The target is acylphosphatase: MREMAAIVRGRVQGVWFRGWTRETARAIGATGWVRNLPDGTVEILAHGTDAQLDQLEAALWQGPPLARVTAIESRRADTDAPLPDFSVRR

The starting binder is a nanobody: QVQLQESGGGLVQAGGSLRLSCAASGTISSFLIMGWYRQAPGKERELVASIASSGSTYYADSVKGRFTISRDNAKNTVYLQMNSLKPEDTAVYYCAVTRKRGGRVSLYDNYWGQGTQVTVSS

Predicted complex (target, then binder):
Amino acid sequence: MREMAAIVRGRVQGVWFRGWTRETARAIGATGWVRNLPDGTVEILAHGTDAQLDQLEAALWQGPPLARVTAIESRRADTDAPLPDFSVRR
Amino acid sequence: QVQLQESGGGLVQAGGSLRLSCAASGTISSFLIMGWYRQAPGKERELVASIASSGSTYYADSVKGRFTISRDNAKNTVYLQMNSLKPEDTAVYYCAVTRKRGGRVSLYDNYWGQGTQVTVSS
């Protein structure tokens, strides 16, 4: 299992980006969480295969309607303790 | 290819109700997320409500308790029941959907309808 930590920048708050990400990640089969950061970015921690994480990252570039993603900074590492579900965090 | 057709807009007095419908046509598929957006004159388009295939919903604070989103997956149709309408709800209302693409590279795409006018008079 792989872990992806990502920061999504752009017009990504106020468009239900977090809920959209949760529903999309669940449909892909990735687990983890998503939250808004005070600086206007969105932070994601996701667990899955490299294929699942590739799908999620591609989806994040699209985002929900009205989102305008301008950058994603992401890193990956191995994990032996994947989260059991995908949630929205505060 | 997805085609979206909104209907149910019109002129209504403040305090009244309207029900918007948006039917999605084109290739048979499941839509992950369907939603309603609006654009008032001189303002940016904003999210009003969304509903996922899971049943999860979102409402903008300005419409909570007055508007209800629902979907009929068999008809690929999303509805917006708008109650207790106010003049500030006057806008063009747009349907939009997120659909998973079959095949390879781009897995999710967003599609927009053409819009339907809602006018709430005082």

The site combines a target helix bearing W20, E23 and T24 with two loops, one holding V15 and W16, the other G63 to L66. The nanobody, numbered sequentially along its chain, meets it with all three CDR loops and part of its framework. Every structure here, and every gain, loss or tie, is computed rather than measured.

## Candidate 1: CDR3

How does binding shift with T to R at position 98 and L to Q at position 107?

Prediction: It weakens greatly, and no reliable pose emerges. Binder T98 rests against target W20 and hydrogen-bonds to it, while binder L107 makes no stable contact. A long, charged arginine may not fit beside W20, but the two edits cannot be separated. The starting sequence remains the working design.

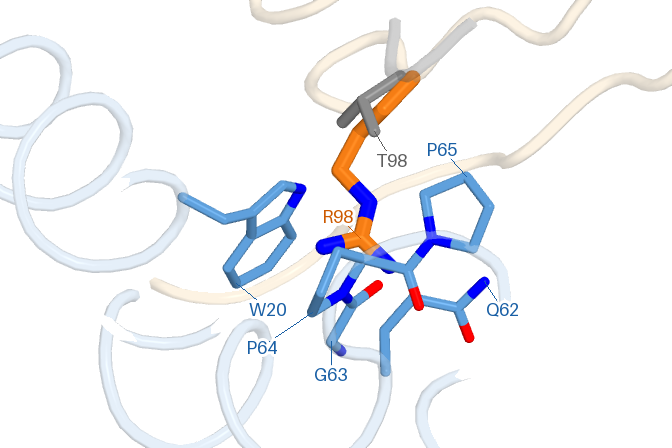
T to R at position 98, laid onto the earlier pose near target W20 and G63 to P65, with the old side chain gray, the new orange and the target blue. In every panel, a dashed line is a polar contact in that particular model; only those that persist from model to model count as bonds in the text.

## Candidate 2: CDR3

True or false: with Y to I at position 108, the nanobody binds less tightly than the working design.

Prediction: False; it binds more tightly. The tyrosine touches only target T24, whereas isoleucine lies against W20, T24 and A59. A compact, branched hydrophobe seems to suit this patch. Elsewhere, binder L32 shifts to target A27, and binder S56 moves its hydrogen bond from target E23 to R22. This becomes the working design.

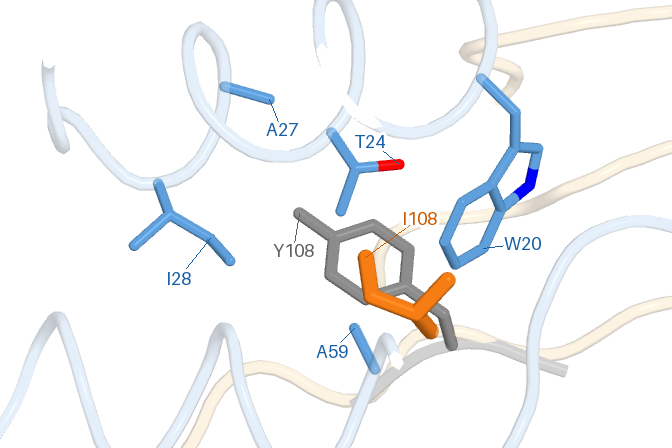
Y to I at position 108, with target W20, T24 and A59.

## Candidate 3: CDR3

Is it correct that A to S at position 96 outperforms the working design?

Prediction: Incorrect; it underperforms badly. Both residues touch target P65, though binder S106 loses its hydrogen bond to target Q55. The contacts hardly explain so large a drop; perhaps a hydroxyl is costly to bury against proline.

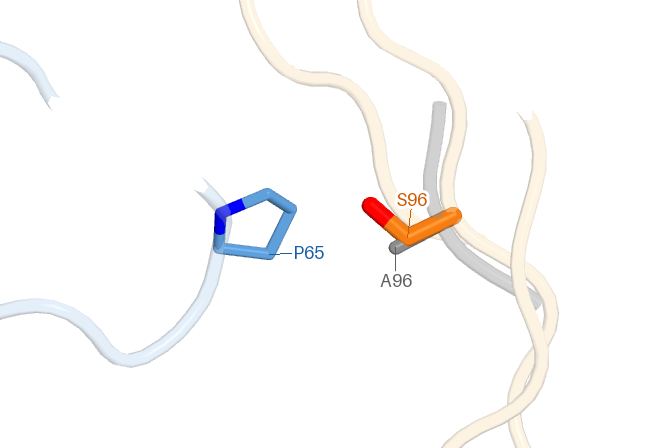
A to S at position 96, beside target P65.

## Candidate 4: CDR3

Can a candidate with N to F at position 110 out-bind the working design?

Prediction: No, it falls far short, with no dependable pose. Binder N110 hydrogen-bonds to the backbone of target G63 and sits against P65. Phenylalanine cannot make that bond and may crowd the loop.

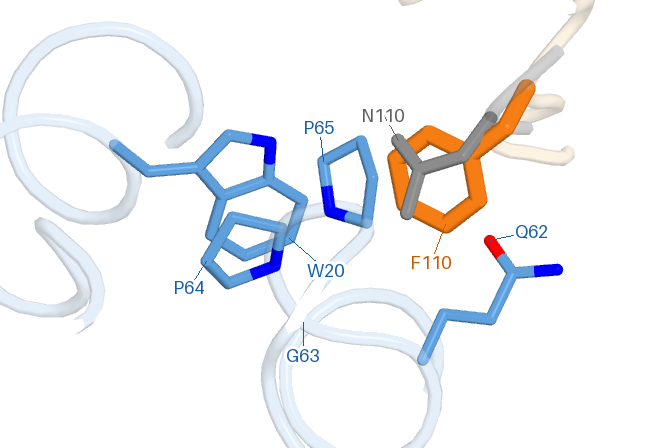
N to F at position 110, with target W20 and Q62 to P65.

## Candidate 5: CDR2

Is S to E at position 50 any cause for concern?

Prediction: Yes, binding worsens sharply, and the complex cannot be modelled with confidence. Binder S50 lies against target W16, where a longer, charged side chain is probably hard to accommodate.

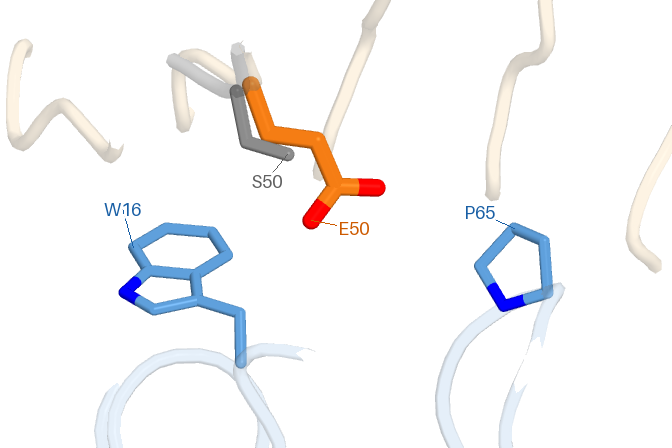
S to E at position 50, with target W16 and P65.

## Candidate 6: CDR3

Is I to K at position 108 affinity-enhancing, affinity-reducing or neutral?

Prediction: Neutral. Lysine gives up target W20, T24 and A59 and only grazes Q62, while binder T98 loses its hydrogen bond to W20. New contacts may compensate: binder L32 returns to target E23 and T24, and binder R101 reaches target A58. A tie leaves the working design unchanged, so I108 stays.

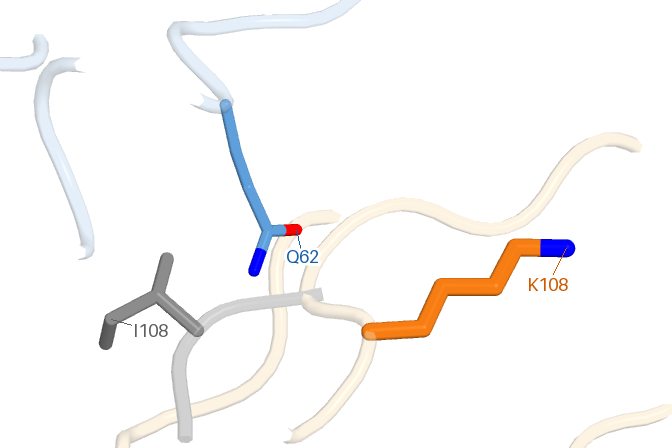
I to K at position 108 near target Q62, with the old binder laid onto the new pose.

## Candidate 7: CDR1 and CDR3

What happens to binding with I to L at position 33 and I to G at position 108?

Prediction: It weakens greatly. Binder L33 keeps target W16 and W20 but loses E23. Glycine abandons target W20, T24 and A59, scarcely reaching Q62, and binder T98 and S106 lose their hydrogen bonds. Removing a side chain may leave a gap or loosen CDR3, though this pair alone cannot assign blame.

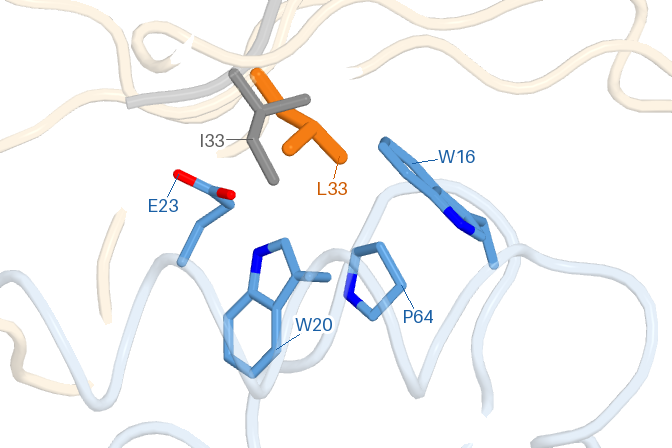
I to L at position 33, with target W16, W20 and E23.

## Candidate 8: CDR1

True or false: L to R at position 32 makes binding less tight.

Prediction: True, by a wide margin, and no convincing pose is found. Binder L32 rests on target A27. Arginine brings length and charge to that small nonpolar surface, and might also be repelled by target R22 and R26.

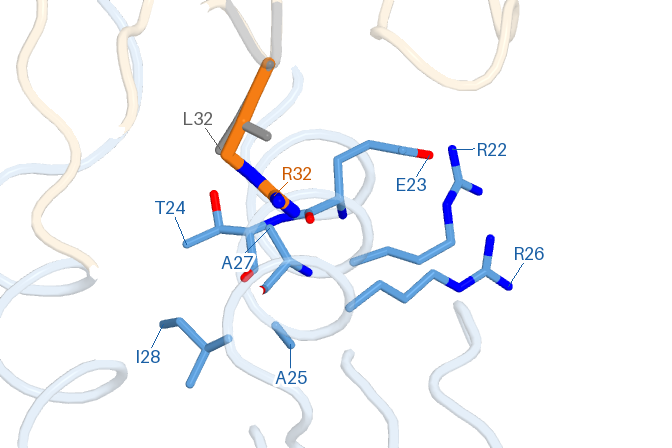
L to R at position 32, laid onto the earlier pose beside target R22 to I28.

## Candidate 9: CDR2 and CDR3

Is it fair to say that A to D at position 52 with N to L at position 110 beats the working design?

Prediction: No; it does far worse, and its pose is uncertain. Binder A52 touches target E23, so aspartate could set acid against acid. Leucine, like phenylalanine, cannot replace the bond from binder N110 to target G63. Either edit could be responsible.

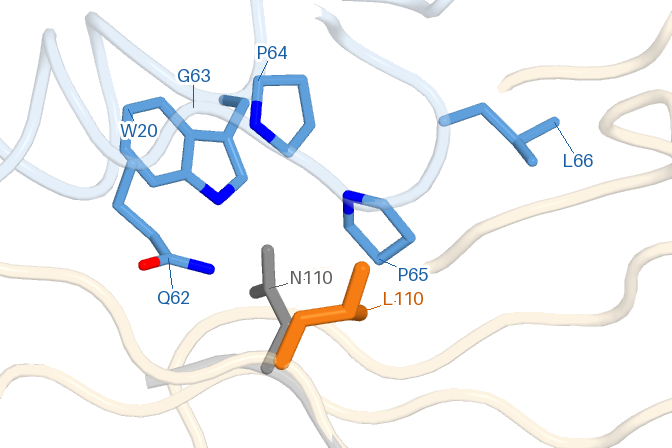
N to L at position 110, laid onto the earlier pose near target W20 and Q62 to L66.

## Candidate 10: CDR2

Can S to N at position 50 with Y to F at position 58 out-bind the working design?

Prediction: No, it ties. Both positions still touch target W16, although binder L47 loses target V15. The tyrosine hydroxyl appears dispensable, and asparagine's tolerance suggests that glutamate's charge or extra length was the trouble at position 50.

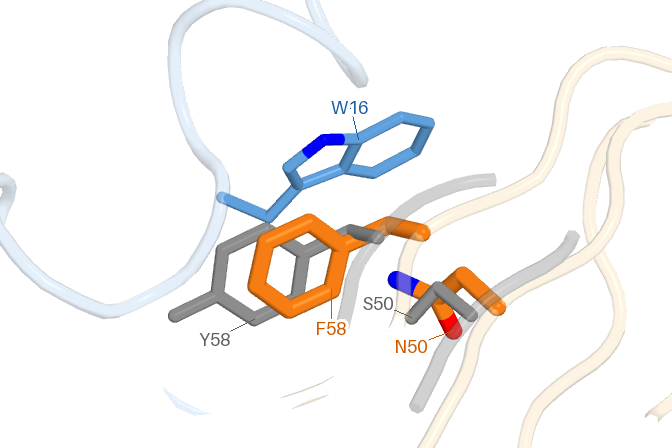
S to N at position 50 and Y to F at position 58, around target W16.

## Candidate 11: CDR3

Should K to V at position 100 worry us?

Prediction: No, it seems to leave binding alone. Lysine touches target A27 and I28, while valine finds no lasting partner, and binder L32 shifts from target A27 to E23 and T24. The lysine contacts appear expendable.

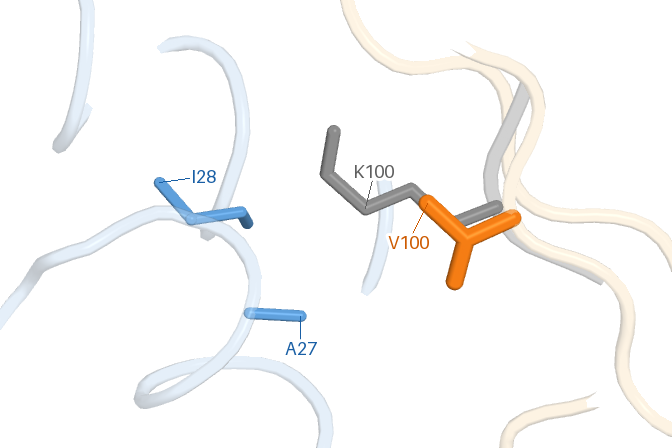
K to V at position 100, with target A27 and I28.

## Candidate 12: CDR2 and CDR3

How would you classify S to D at position 54 with S to T at position 106: enhancing, reducing or neutral?

Prediction: Affinity-enhancing. Position 54 trades a hydrogen bond to target E23 for salt bridges with R22 and R26, which may outweigh the like charge of nearby E23. Binder S53 now hydrogen-bonds to E23. Position 106 still bonds to target Q55, now through backbone, and threonine, with its extra methyl, reaches I28. Neither edit is tested alone, and both enter the working design.

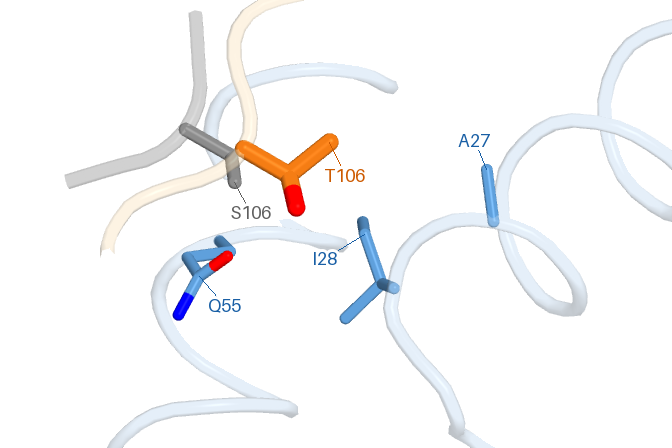
S to T at position 106, with target A27, I28 and Q55.

## Candidate 13: CDR3

How does binding respond to R to K at position 104?

Prediction: It probably does not shift. Both side chains are positive, and both merely brush target Q55.

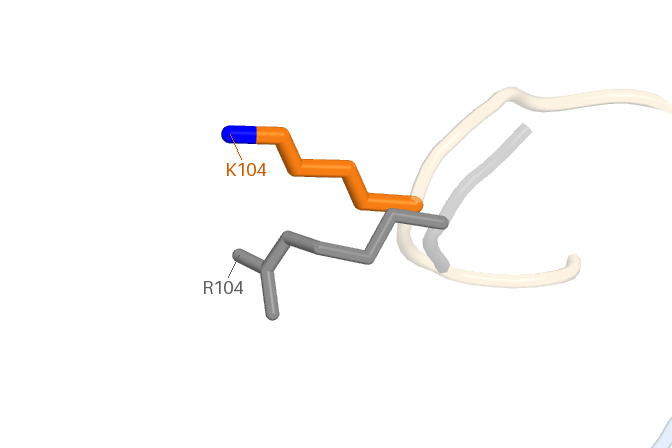
R to K at position 104, with no target residue close enough to draw.

## Candidate 14: CDR2 and CDR3

True or false: S to R at position 53 with A to L at position 96 binds less tightly than the working design.

Prediction: True, much less tightly. Arginine loses the serine's hydrogen bond to target E23 and hardly touches it, despite their opposite charges. Leucine still meets target P65, but binder T98 loses W20 altogether. Extra bulk at position 96 may push the surfaces apart, though neither edit is isolated.

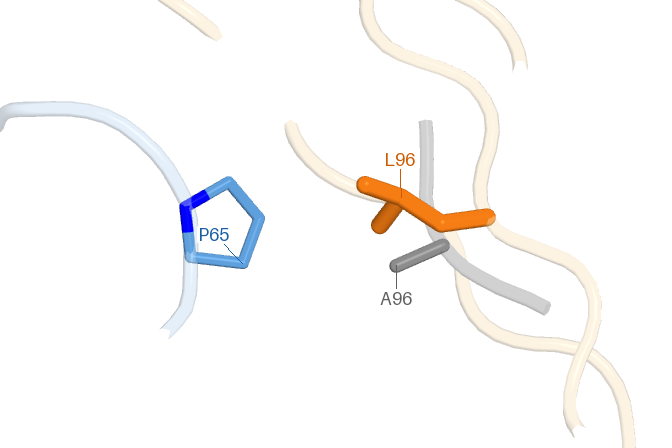
A to L at position 96, beside target P65.

## Candidate 15: CDR1

Is it correct that I to L at position 33, on its own, outperforms the working design?

Prediction: Incorrect; performance is on par. Leucine keeps target W16, W20 and E23. This points to glycine as the likelier problem in candidate 7, although the background has since changed.

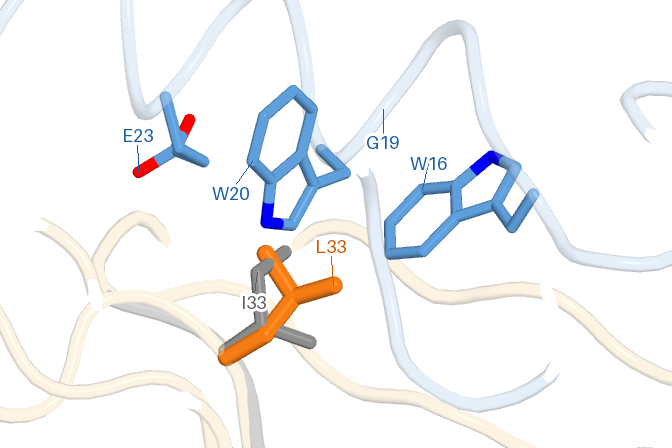
I to L at position 33, with target W16, G19, W20 and E23.

## Candidate 16: CDR3

Can T to I at position 106 out-bind the working design?

Prediction: No, the two are level. Isoleucine preserves the contact with target I28 and the backbone hydrogen bond to Q55, so threonine's hydroxyl seems unnecessary.

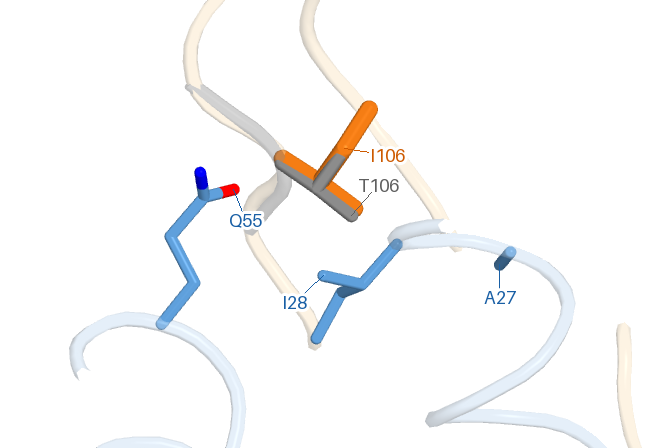
T to I at position 106, with target A27, I28 and Q55.

## Candidate 17: CDR1

Need we worry about L to V at position 32?

Prediction: Yes, binding worsens. Leucine lies against target E23 and A27, while valine, one carbon shorter, only skims them. Reach appears to matter here.

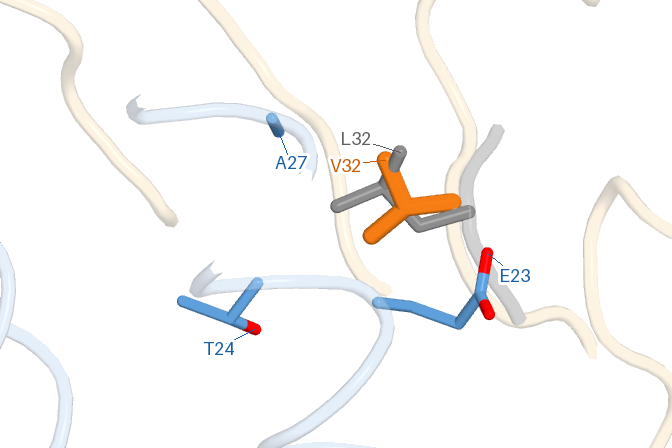
L to V at position 32, with target E23, T24 and A27.

## What does this target want?

The best design is candidate 12, carrying S to D at position 54, S to T at position 106 and Y to I at position 108. It is predicted to bind far better than the start, with a confidently modelled interface.

Its sequence is: QVQLQESGGGLVQAGGSLRLSCAASGTISSFLIMGWYRQAPGKERELVASIASDGSTYYADSVKGRFTISRDNAKNTVYLQMNSLKPEDTAVYYCAVTRKRGGRVTLIDNYWGQGTQVTVSS

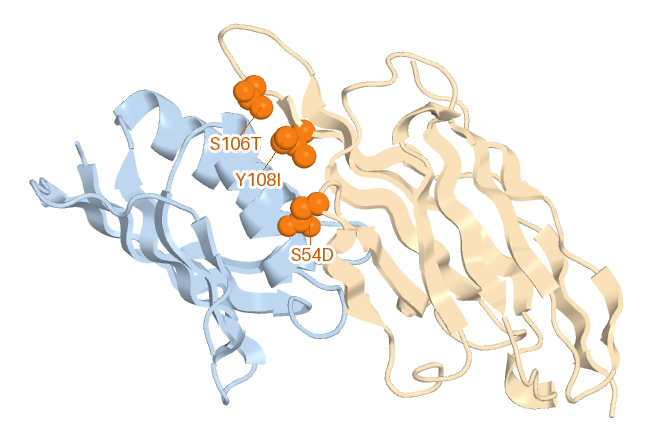
The final complex, with the target pale blue, the binder pale orange and side chains that differ from the start as orange spheres.

Along the target helix, the predictions favor aliphatic side chains: binder L32 against E23 and A27, I or L at position 33 against W16 and W20, and I108 against W20, T24 and A59, though lysine ties there. They also favor an acid at position 54, facing target R22 and R26, paired with T or I at position 106 beside I28.

Small or hydrogen-bonding residues are favored where the fit looks close: binder A96 on target P65, T98 on W20, N110 on the G63 backbone, and S53 on E23. Binder positions 50 and 58 flank target W16, where the combinations tolerated are a small, uncharged residue and an aromatic ring. In the framework, left unedited, binder Y37, R45 and W112 cover target P65 or L66, and E44 pairs with R11. Positions 100 and 104 seem more forgiving.

The predictions argue against arginine or valine at position 32, glutamate at 50, serine at 96 and hydrophobic replacements at 110. Glycine at 108, aspartate at 52, leucine at 96 and arginine at 53 or 98 are also suspect, though each appears only alongside another edit.